User: How does this minibinder sit on its target, a lipocalin-like domain-containing protein from Sphingobacteriaceae?

Target: MKKTLLLLMVCLGLACKKKTVNAEDDITKYSWPLQSATVSPALLINGQLETDFKTKSASQACLNHNYSIEFFKSGNFAFGSNGPLCDMISYKNATWVKNGSQITLNYGTGSSHTIQISGSVITDKYVFEQNNTTYTVTYIFTAKPK

Starting binder: QRPERYRFRFRLPNGTIEAEVVKTGDDLYVVRAYRADDPDEVLRKTAVDAKSVDEVYAFVAAFQFLRQ

Predicted structure:
């Protein structure tokens, strides 16, 4: 009797945790706030090597005010922020398609960008070159229940 | 007097983005970003509060590549 009751309680706890961890089953049920934005190798800014785009320099104005991505069942997506979005492209026809662990973002300009999802984490990477150095920027978004 | 002007170039796999930057006041910069092969099509024009031009560079690097 007591062992059966304990097993039931454990199963209920595991089910609740799994339900909240597996956001990749339905990305439209969550908001996706930015957890981190980093660059590697570090950039020299004001004589100091910096890696943090979210909380440092002018980029924090756009990234450190609840910057997020949201996916809609309509097939559209949007970025959100309590500050400026600092985007480069109109989002009039912004759409998403998910194929397994890949989410392809179409910005409505013929350009597309693929990001990765695993569990409750979305990872978005891009690269640029400056002075013969290749920099990788990594954005981490984490699922938050609406 | 002549305003301070800068030009950043970011080489991406799909082309080069340029950003023309003009200091317009204390801690204030105006940024115009465009593709190097199509400078008449401005991708973004925005004002940036920044303590230095290095911070403006980080600002451009942090956002314009996310959406390409």
């Amino acid at each position: 009797m007591k062992k059966t009751l304990l097993l039931l309680m454990v199963c209920l706890g595991l089910a609740c945790k799994k339900k909240t961890v597996n956001a990749e089953d339905d990305i439209t049920k969550y908001s996706w706030p930015l957890q981190s934005a980093t660059v590697s190798p570090a950039l020299l800014i004001n004589g100091q090597l910096e890696t943090d785009f979210k909380t440092k320099s002018a980029s924090q104005a756009c990234l450190n005010h609840n910057y997020s991505i949201e996916f809609f069942k309509s097939g559209n997506f949007a970025f959100g922020s309590n500050g400026p979005l600092c985007d480069m492209i109109s989002y009039k026809n912004a759409t998403w398609v998910k194929n397994g662990s890949q989410i392809t973002l179409n910005y409505g300009t013929g350009s597309s960008h693929t990001i990765q999802i695993s569990g409750s984490v979305i990872t978005d990477k891009y690269v640029f070159e400056q002075n013969n150095t290749t920099y990788t920027v990594t954005y981490i978004f984490t699922a938050k229940p609406k | 007097q002549r305003p301070e002007r800068y030009r950043f170039r970011f080489r991406l796999p799909n082309g080069t983005i340029e950003a023309e930057v003009v200091k317009t006041g204390d801690d204030l910069y105006v940024v115009r970003a465009y593709r190097a092969d199509d400078p008449d099509e401005v991708l973004r024009k925005t004002a940036v509060d920044a303590k230095s031009v290095d911070e403006v560079y980080a600002f451009v690097a942090a956002f314009q590549f996310l959406r390409q």

Advisor: The complexes here are modelled, so structures and outcomes alike are predictions, not measurements. The binder's first strand pairs with the target's backbone at Glu129, while its helix lies against a largely hydrophobic target surface that includes Ile45, Phe53, Tyr126 and Phe128.

User: What does F8L/F63V do?

Advisor: Binder Phe8, in the first strand, has no lasting contact, and helix residue Phe63 rests on target Cys86. The candidate ranks higher and becomes the current lead. Leu8 finds no steady partner, and Val63 only grazes the target, but binder Ala61 now meets target Phe53. Less bulk may let the helix settle.

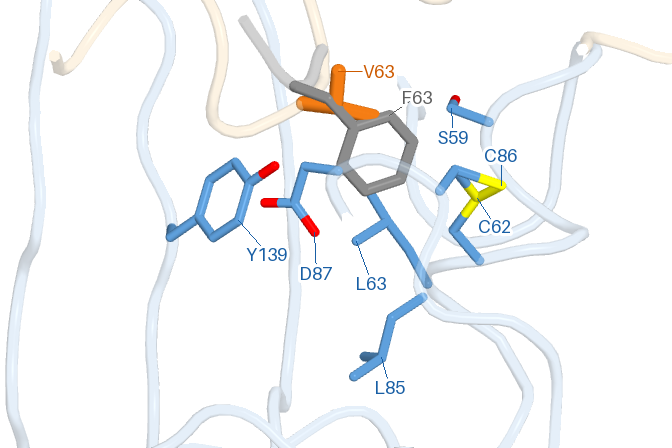
F63V near target Cys86, Asp87 and Tyr139, with the old side chain gray, the new orange and target residues blue. Here and below, any dashes link polar atoms that lie close in one sampled model; a bond that most other predictions lack is treated as absent in the text.

User: And P13D/Y57I/F65G?

Advisor: Binder loop residue Pro13 touches target Val127. In the helix, Tyr57 contacts target Leu43, Phe128 and Gln130, and Phe65 meets target Asp87. Computed binding goes up, so these swaps are kept. The pose shifts: Asp13 hydrogen-bonds to target Ser112 and Thr114, Ile57 retains only Gln130, and Gly65 sits free. Binder Leu8 now reaches target Phe128 and Gln130, and Arg9 replaces Arg11 in pairing with target Glu129. This realigned strand may explain the gain.

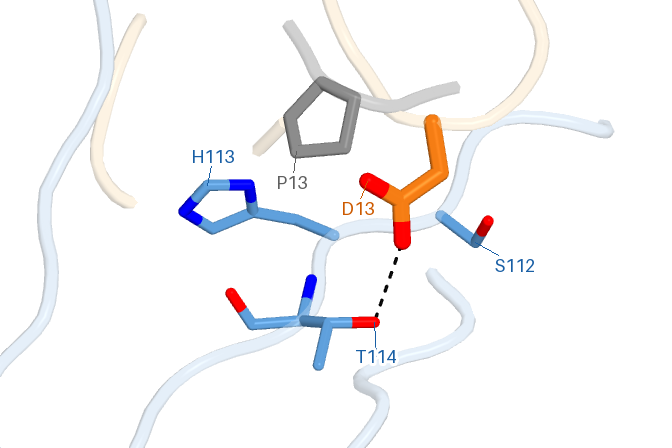
P13D beside target Ser112, His113 and Thr114, with the old binder laid onto the new pose.

User: What about R7A/F59Y?

Advisor: Binder strand residue Arg7 skims target Glu129 and Gln130, while helix residue Phe59 lies on target Met88. The candidate ranks about level, leaving the current lead in place. Ala7 stays peripheral, and Tyr59 hydrogen-bonds to target Cys86's backbone, perhaps just trading one contact for another.

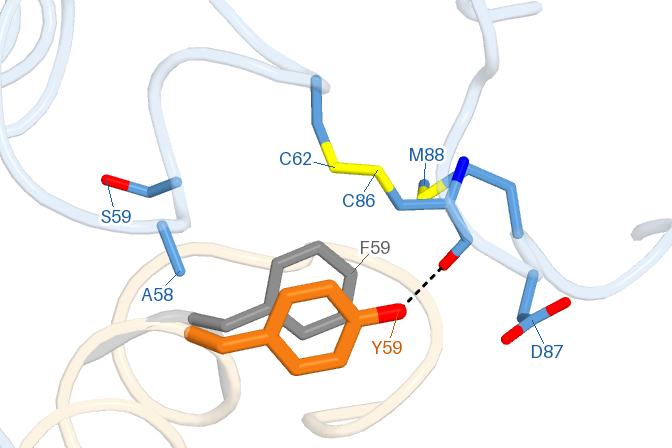
F59Y near target Cys86 and Met88.

User: How does F10H/D54E/Q68Y fare?

Advisor: Binder strand residue Phe10 sits against target Tyr126 and Phe128. Helix residue Asp54 touches target Ile45 and bonds to Asn46's backbone, and terminal Gln68 brushes the surface around target Tyr107. This scores far below the current lead. His10 and Tyr68 keep the same neighbors, but Glu54 loses the hydrogen bond. That loss, or polar histidine on an aromatic patch, could be responsible.

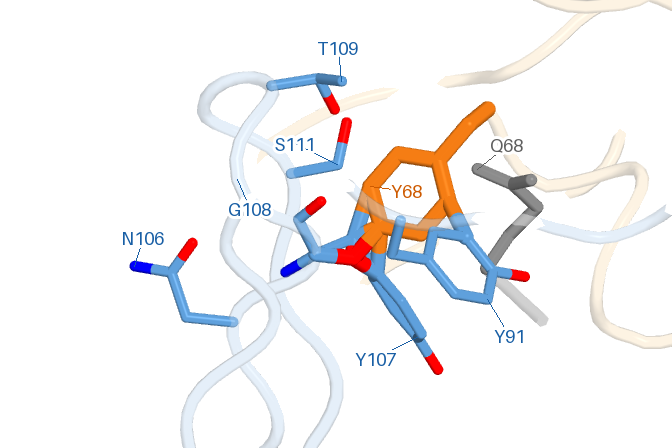
Q68Y near target Tyr91 and Tyr107, with the old binder laid onto the new pose.

User: And N14D/S52T/L66R?

Advisor: In the binder's loops, Asn14 hydrogen-bonds to target Gly110 and Ser112, and Ser52 to target Asn46. Helix residue Leu66 bonds through its backbone to target Tyr107. The candidate scores above the current lead and replaces it. Asp14 keeps the Ser112 bond, and Thr52 adds packing against Asn46. Arg66 gains a salt bridge to target Asp124, a hydrogen bond to Tyr67 and contact with Tyr139. Its long, charged side chain plausibly helps, though the swaps come together.

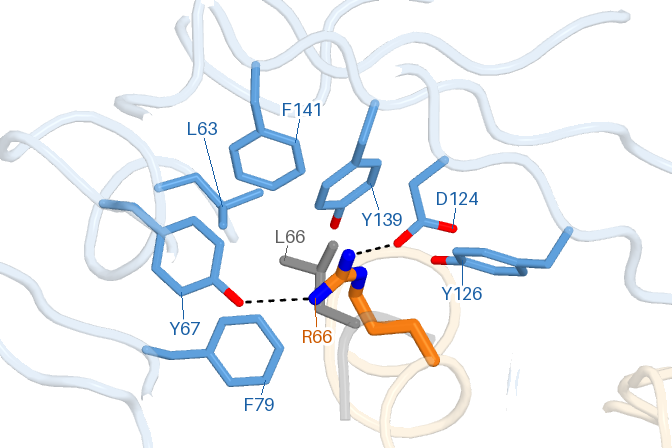
L66R among target Tyr67, Asp124 and Tyr139.

User: What happens with R44E/I57N?

Advisor: Binder Arg44, in the fourth strand, grazes target Asp87 and Met88, and Ile57 grazes target Gln130. Computed binding drops sharply, with no reliable pose. Such faint contacts explain little, although Glu44 might repel Asp87.

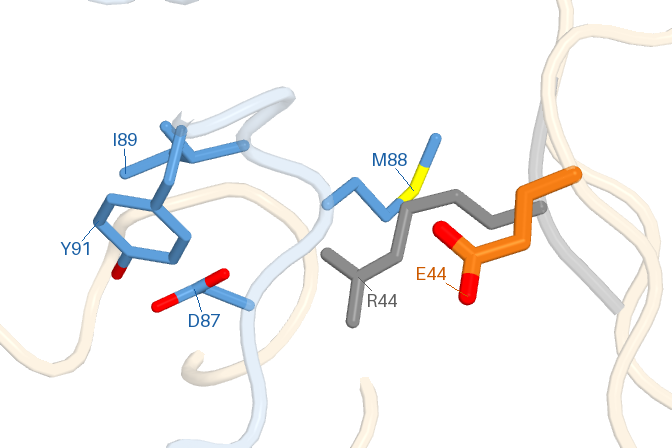
R44E near target Asp87 and Met88.

User: And D13P/V63G?

Advisor: Binder Asp13 touches target His113 and bonds to Thr114's backbone, while Val63 rests on target Met88. This ranks far lower. Both new residues make only glancing contact, and binder Arg11 loses its backbone bond to target Val127. Proline may distort the loop, and glycine may loosen the helix.

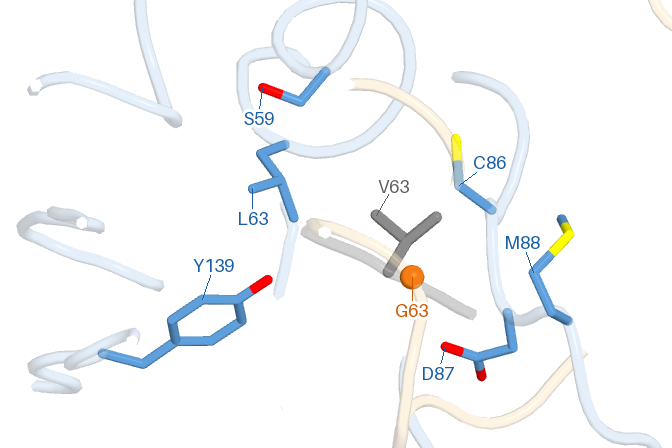
V63G near target Cys86, Asp87 and Met88.

User: What about L8Q/D54S/R66Q?

Advisor: Binder Leu8 covers target Phe128 and Gln130, Asp54 holds target Ile45 and Asn46, and Arg66 pairs with target Asp124. The candidate scores far below the current lead and cannot be placed confidently. Removing both a hydrophobic side chain and a charge pair is a likely cause.

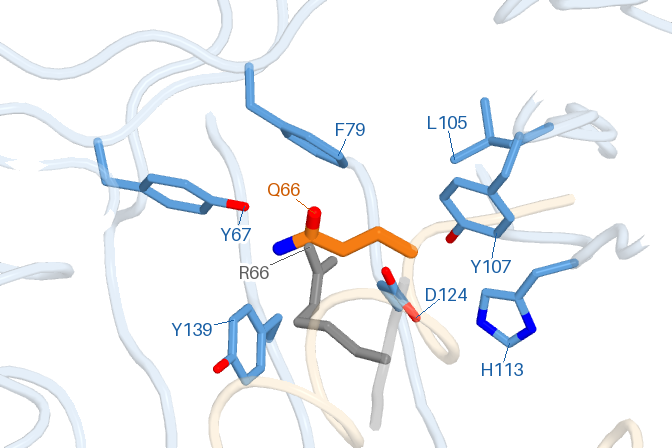
R66Q near target Tyr67 and Asp124, with the variant laid onto the earlier pose.

User: And F10G/D13L?

Advisor: Binder Phe10 meets target Tyr126 and Phe128, and Asp13 meets target His113 and Thr114. Computed binding goes down steeply, and the pose is uncertain. Glycine presumably leaves the aromatic patch uncovered, while leucine offers no side-chain hydrogen bond.

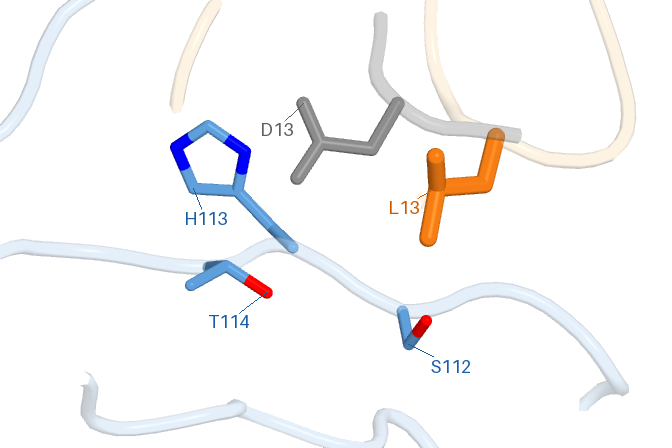
D13L beside target Ser112, His113 and Thr114.

User: What does A58M/A61T do?

Advisor: On the binder's helix, Ala58 faces target Ile45, and Ala61 nestles against target Phe53 and Phe128. The pair ranks far lower, without a dependable pose. There may be little room here for more than a methyl group.

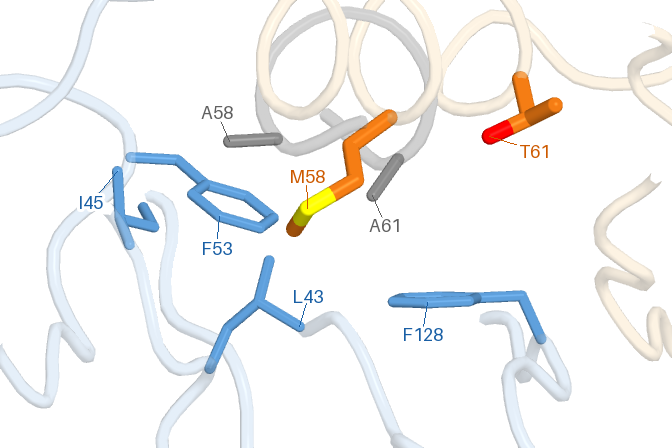
A58M/A61T near target Ile45, Phe53 and Phe128, with the variant laid onto the earlier pose.

User: And D13P/R66G?

Advisor: Binder Asp13 bonds to target Thr114, and Arg66 engages target Tyr67, Tyr107, Asp124 and Tyr139. Computed binding falls a long way. Pro13 has no stable partner, and Gly66 merely brushes target Tyr107 and His113, suggesting that polar anchors on both loop and helix are missed.

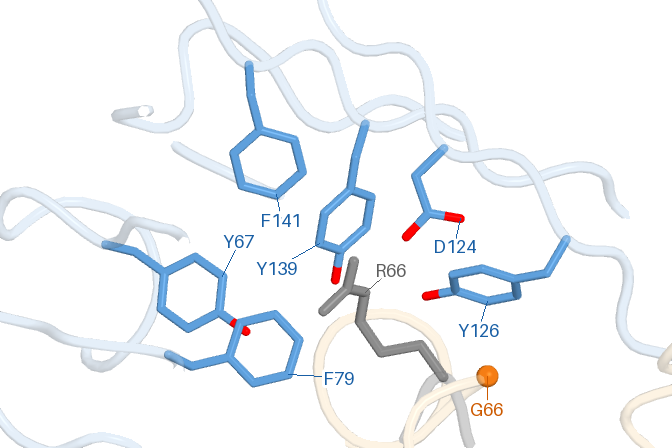
R66G near target Tyr67, Asp124 and Tyr139.

User: How about L8V/E55V?

Advisor: Binder Leu8 lies on target Phe128 and Gln130, while helix residue Glu55 skims target Asn46 and Ala58. This scores far below the current lead, and no clear pose emerges. Valine may be too short at position 8, and it generally suits helices poorly.

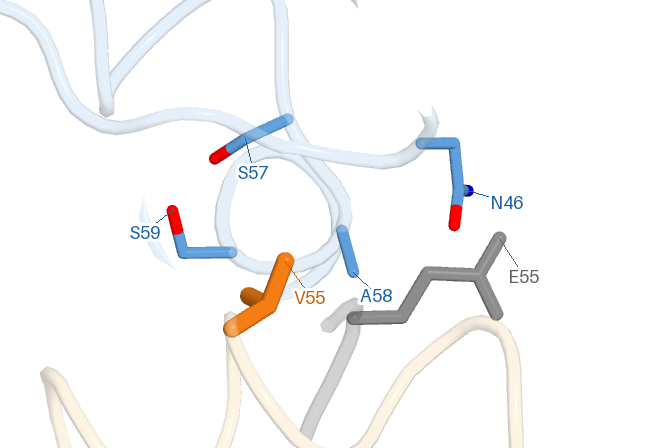
E55V near target Asn46 and Ala58, with the variant laid onto the earlier pose.

User: And A61L/R67K?

Advisor: Binder Ala61 fits against target Phe53 and Phe128. Helix residue Arg67 contacts target Met88 and Ile89, bonding to Met88's backbone. The candidate ranks far lower, its placement unresolved. Leucine probably crowds the rings, though lysine may contribute.

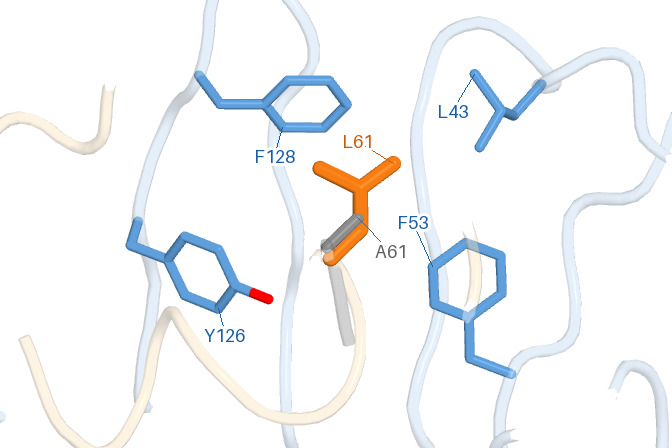
A61L among target Phe53, Tyr126 and Phe128.

User: What about L8F/T52S/R66L?

Advisor: Binder Leu8 contacts target Phe128 and Gln130, Thr52 holds target Asn46, and Arg66 bridges to target Asp124. Computed binding goes down. In a shifted pose, Phe8 loses contact and the strand's backbone bonds to target Val127 and Glu129 disappear. Ser52 keeps its hydrogen bond, and Leu66 lies against target Tyr67, Phe79 and Tyr139. That packing apparently cannot offset the lost pairing and salt bridge.

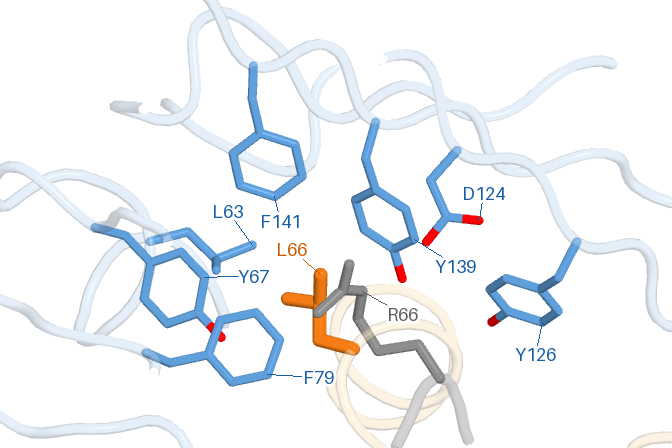
R66L near target Tyr67, Phe79 and Asp124.

User: And R7L/E55S/A62G?

Advisor: Binder Arg7 and Glu55 hardly reach the target, whereas helix residue Ala62 touches target Phe53 and bonds through its backbone to Tyr126 and Tyr139. This ranks far lower, with no trustworthy pose. Losing alanine's methyl and its support for the helix is a plausible cause.

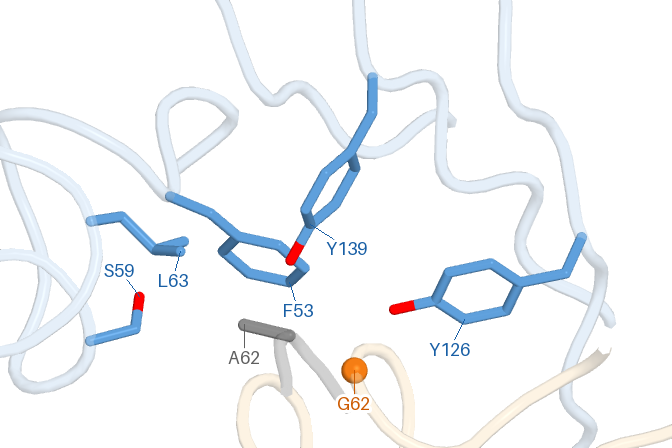
A62G near target Phe53, Tyr126 and Tyr139, with the variant laid onto the earlier pose.

User: How does R44N/A58I/A61L fare?

Advisor: Binder Arg44 brushes target Asp87 and Met88, while the two alanines meet target Ile45, Phe53 and Phe128. It scores far below the current lead and has no settled pose. Crowding would fit every candidate that enlarges these alanines.

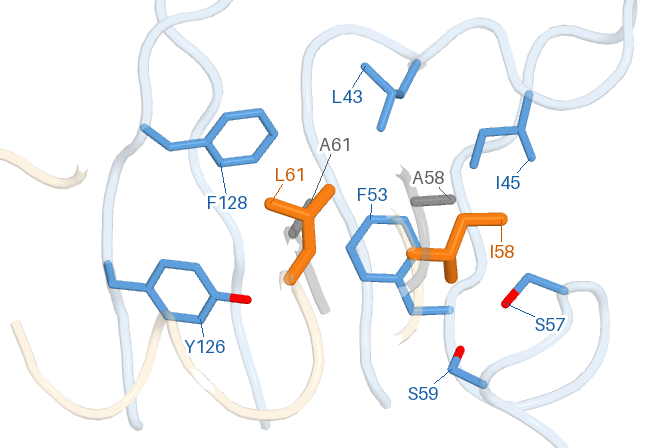
A58I/A61L near target Ile45, Phe53 and Phe128.

User: And L12G/R66N/R67K?

Advisor: Binder strand residue Leu12 grazes target Tyr126, Arg66 pairs with target Asp124, and Arg67 holds target Met88 and Ile89. The candidate ranks lower. Gly12 has no steady contact, Asn66 touches target Tyr126 and Tyr139 without a salt bridge, and Lys67 pairs with target Asp87. These contacts seem a poor substitute for the arginines'.

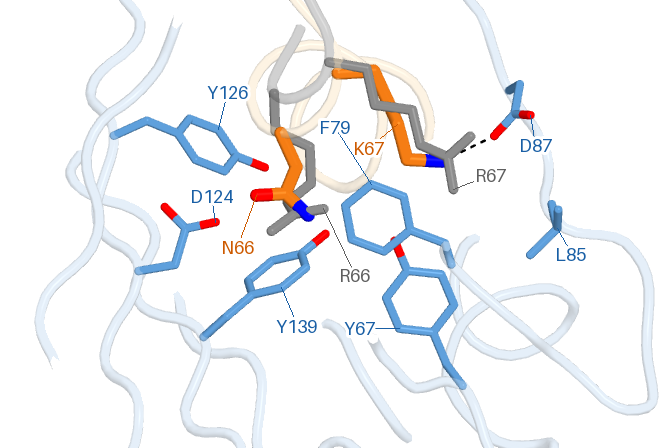
R66N/R67K near target Asp87, Asp124 and Tyr139.

User: Which design comes out best, and what does this target want?

Advisor: The best carries F8L/F63V, P13D/Y57I/F65G and N14D/S52T/L66R. It scores far above the start, with a confidently predicted interface.

Final binder: QRPERYRLRFRLDDGTIEAEVVKTGDDLYVVRAYRADDPDEVLRKTAVDAKTVDEVIAFVAAVQGRRQ

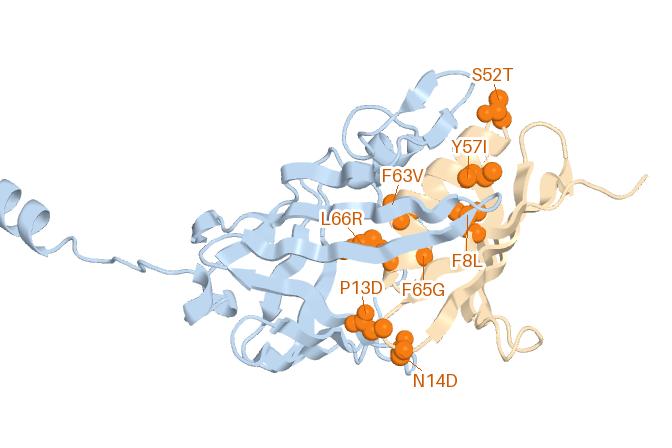
The final complex, with the target pale blue, the binder pale orange and side chains changed from the start as orange spheres.

The predictions favor a binder strand whose positions 9 and 11 pair with target Glu129 and Val127, with hydrophobic Leu8 and Phe10 covering target Phe128. They favor polar Asp13 and Asp14 along target Ser111 to Thr114, and Thr52 and Asp54 at target Asn46. On the helix, they favor alanines at 58, 61 and 62, Phe59 against target Cys62 and Cys86, Val63 and Arg67 against target Met88, and Arg66 reaching target Asp124.

Since the swaps come in groups, each position's role is an inference. The predictions argue against bulk at binder positions 58 and 61, glycine at 10, 62 or 63, proline at 13, and replacing Leu8 or Arg66.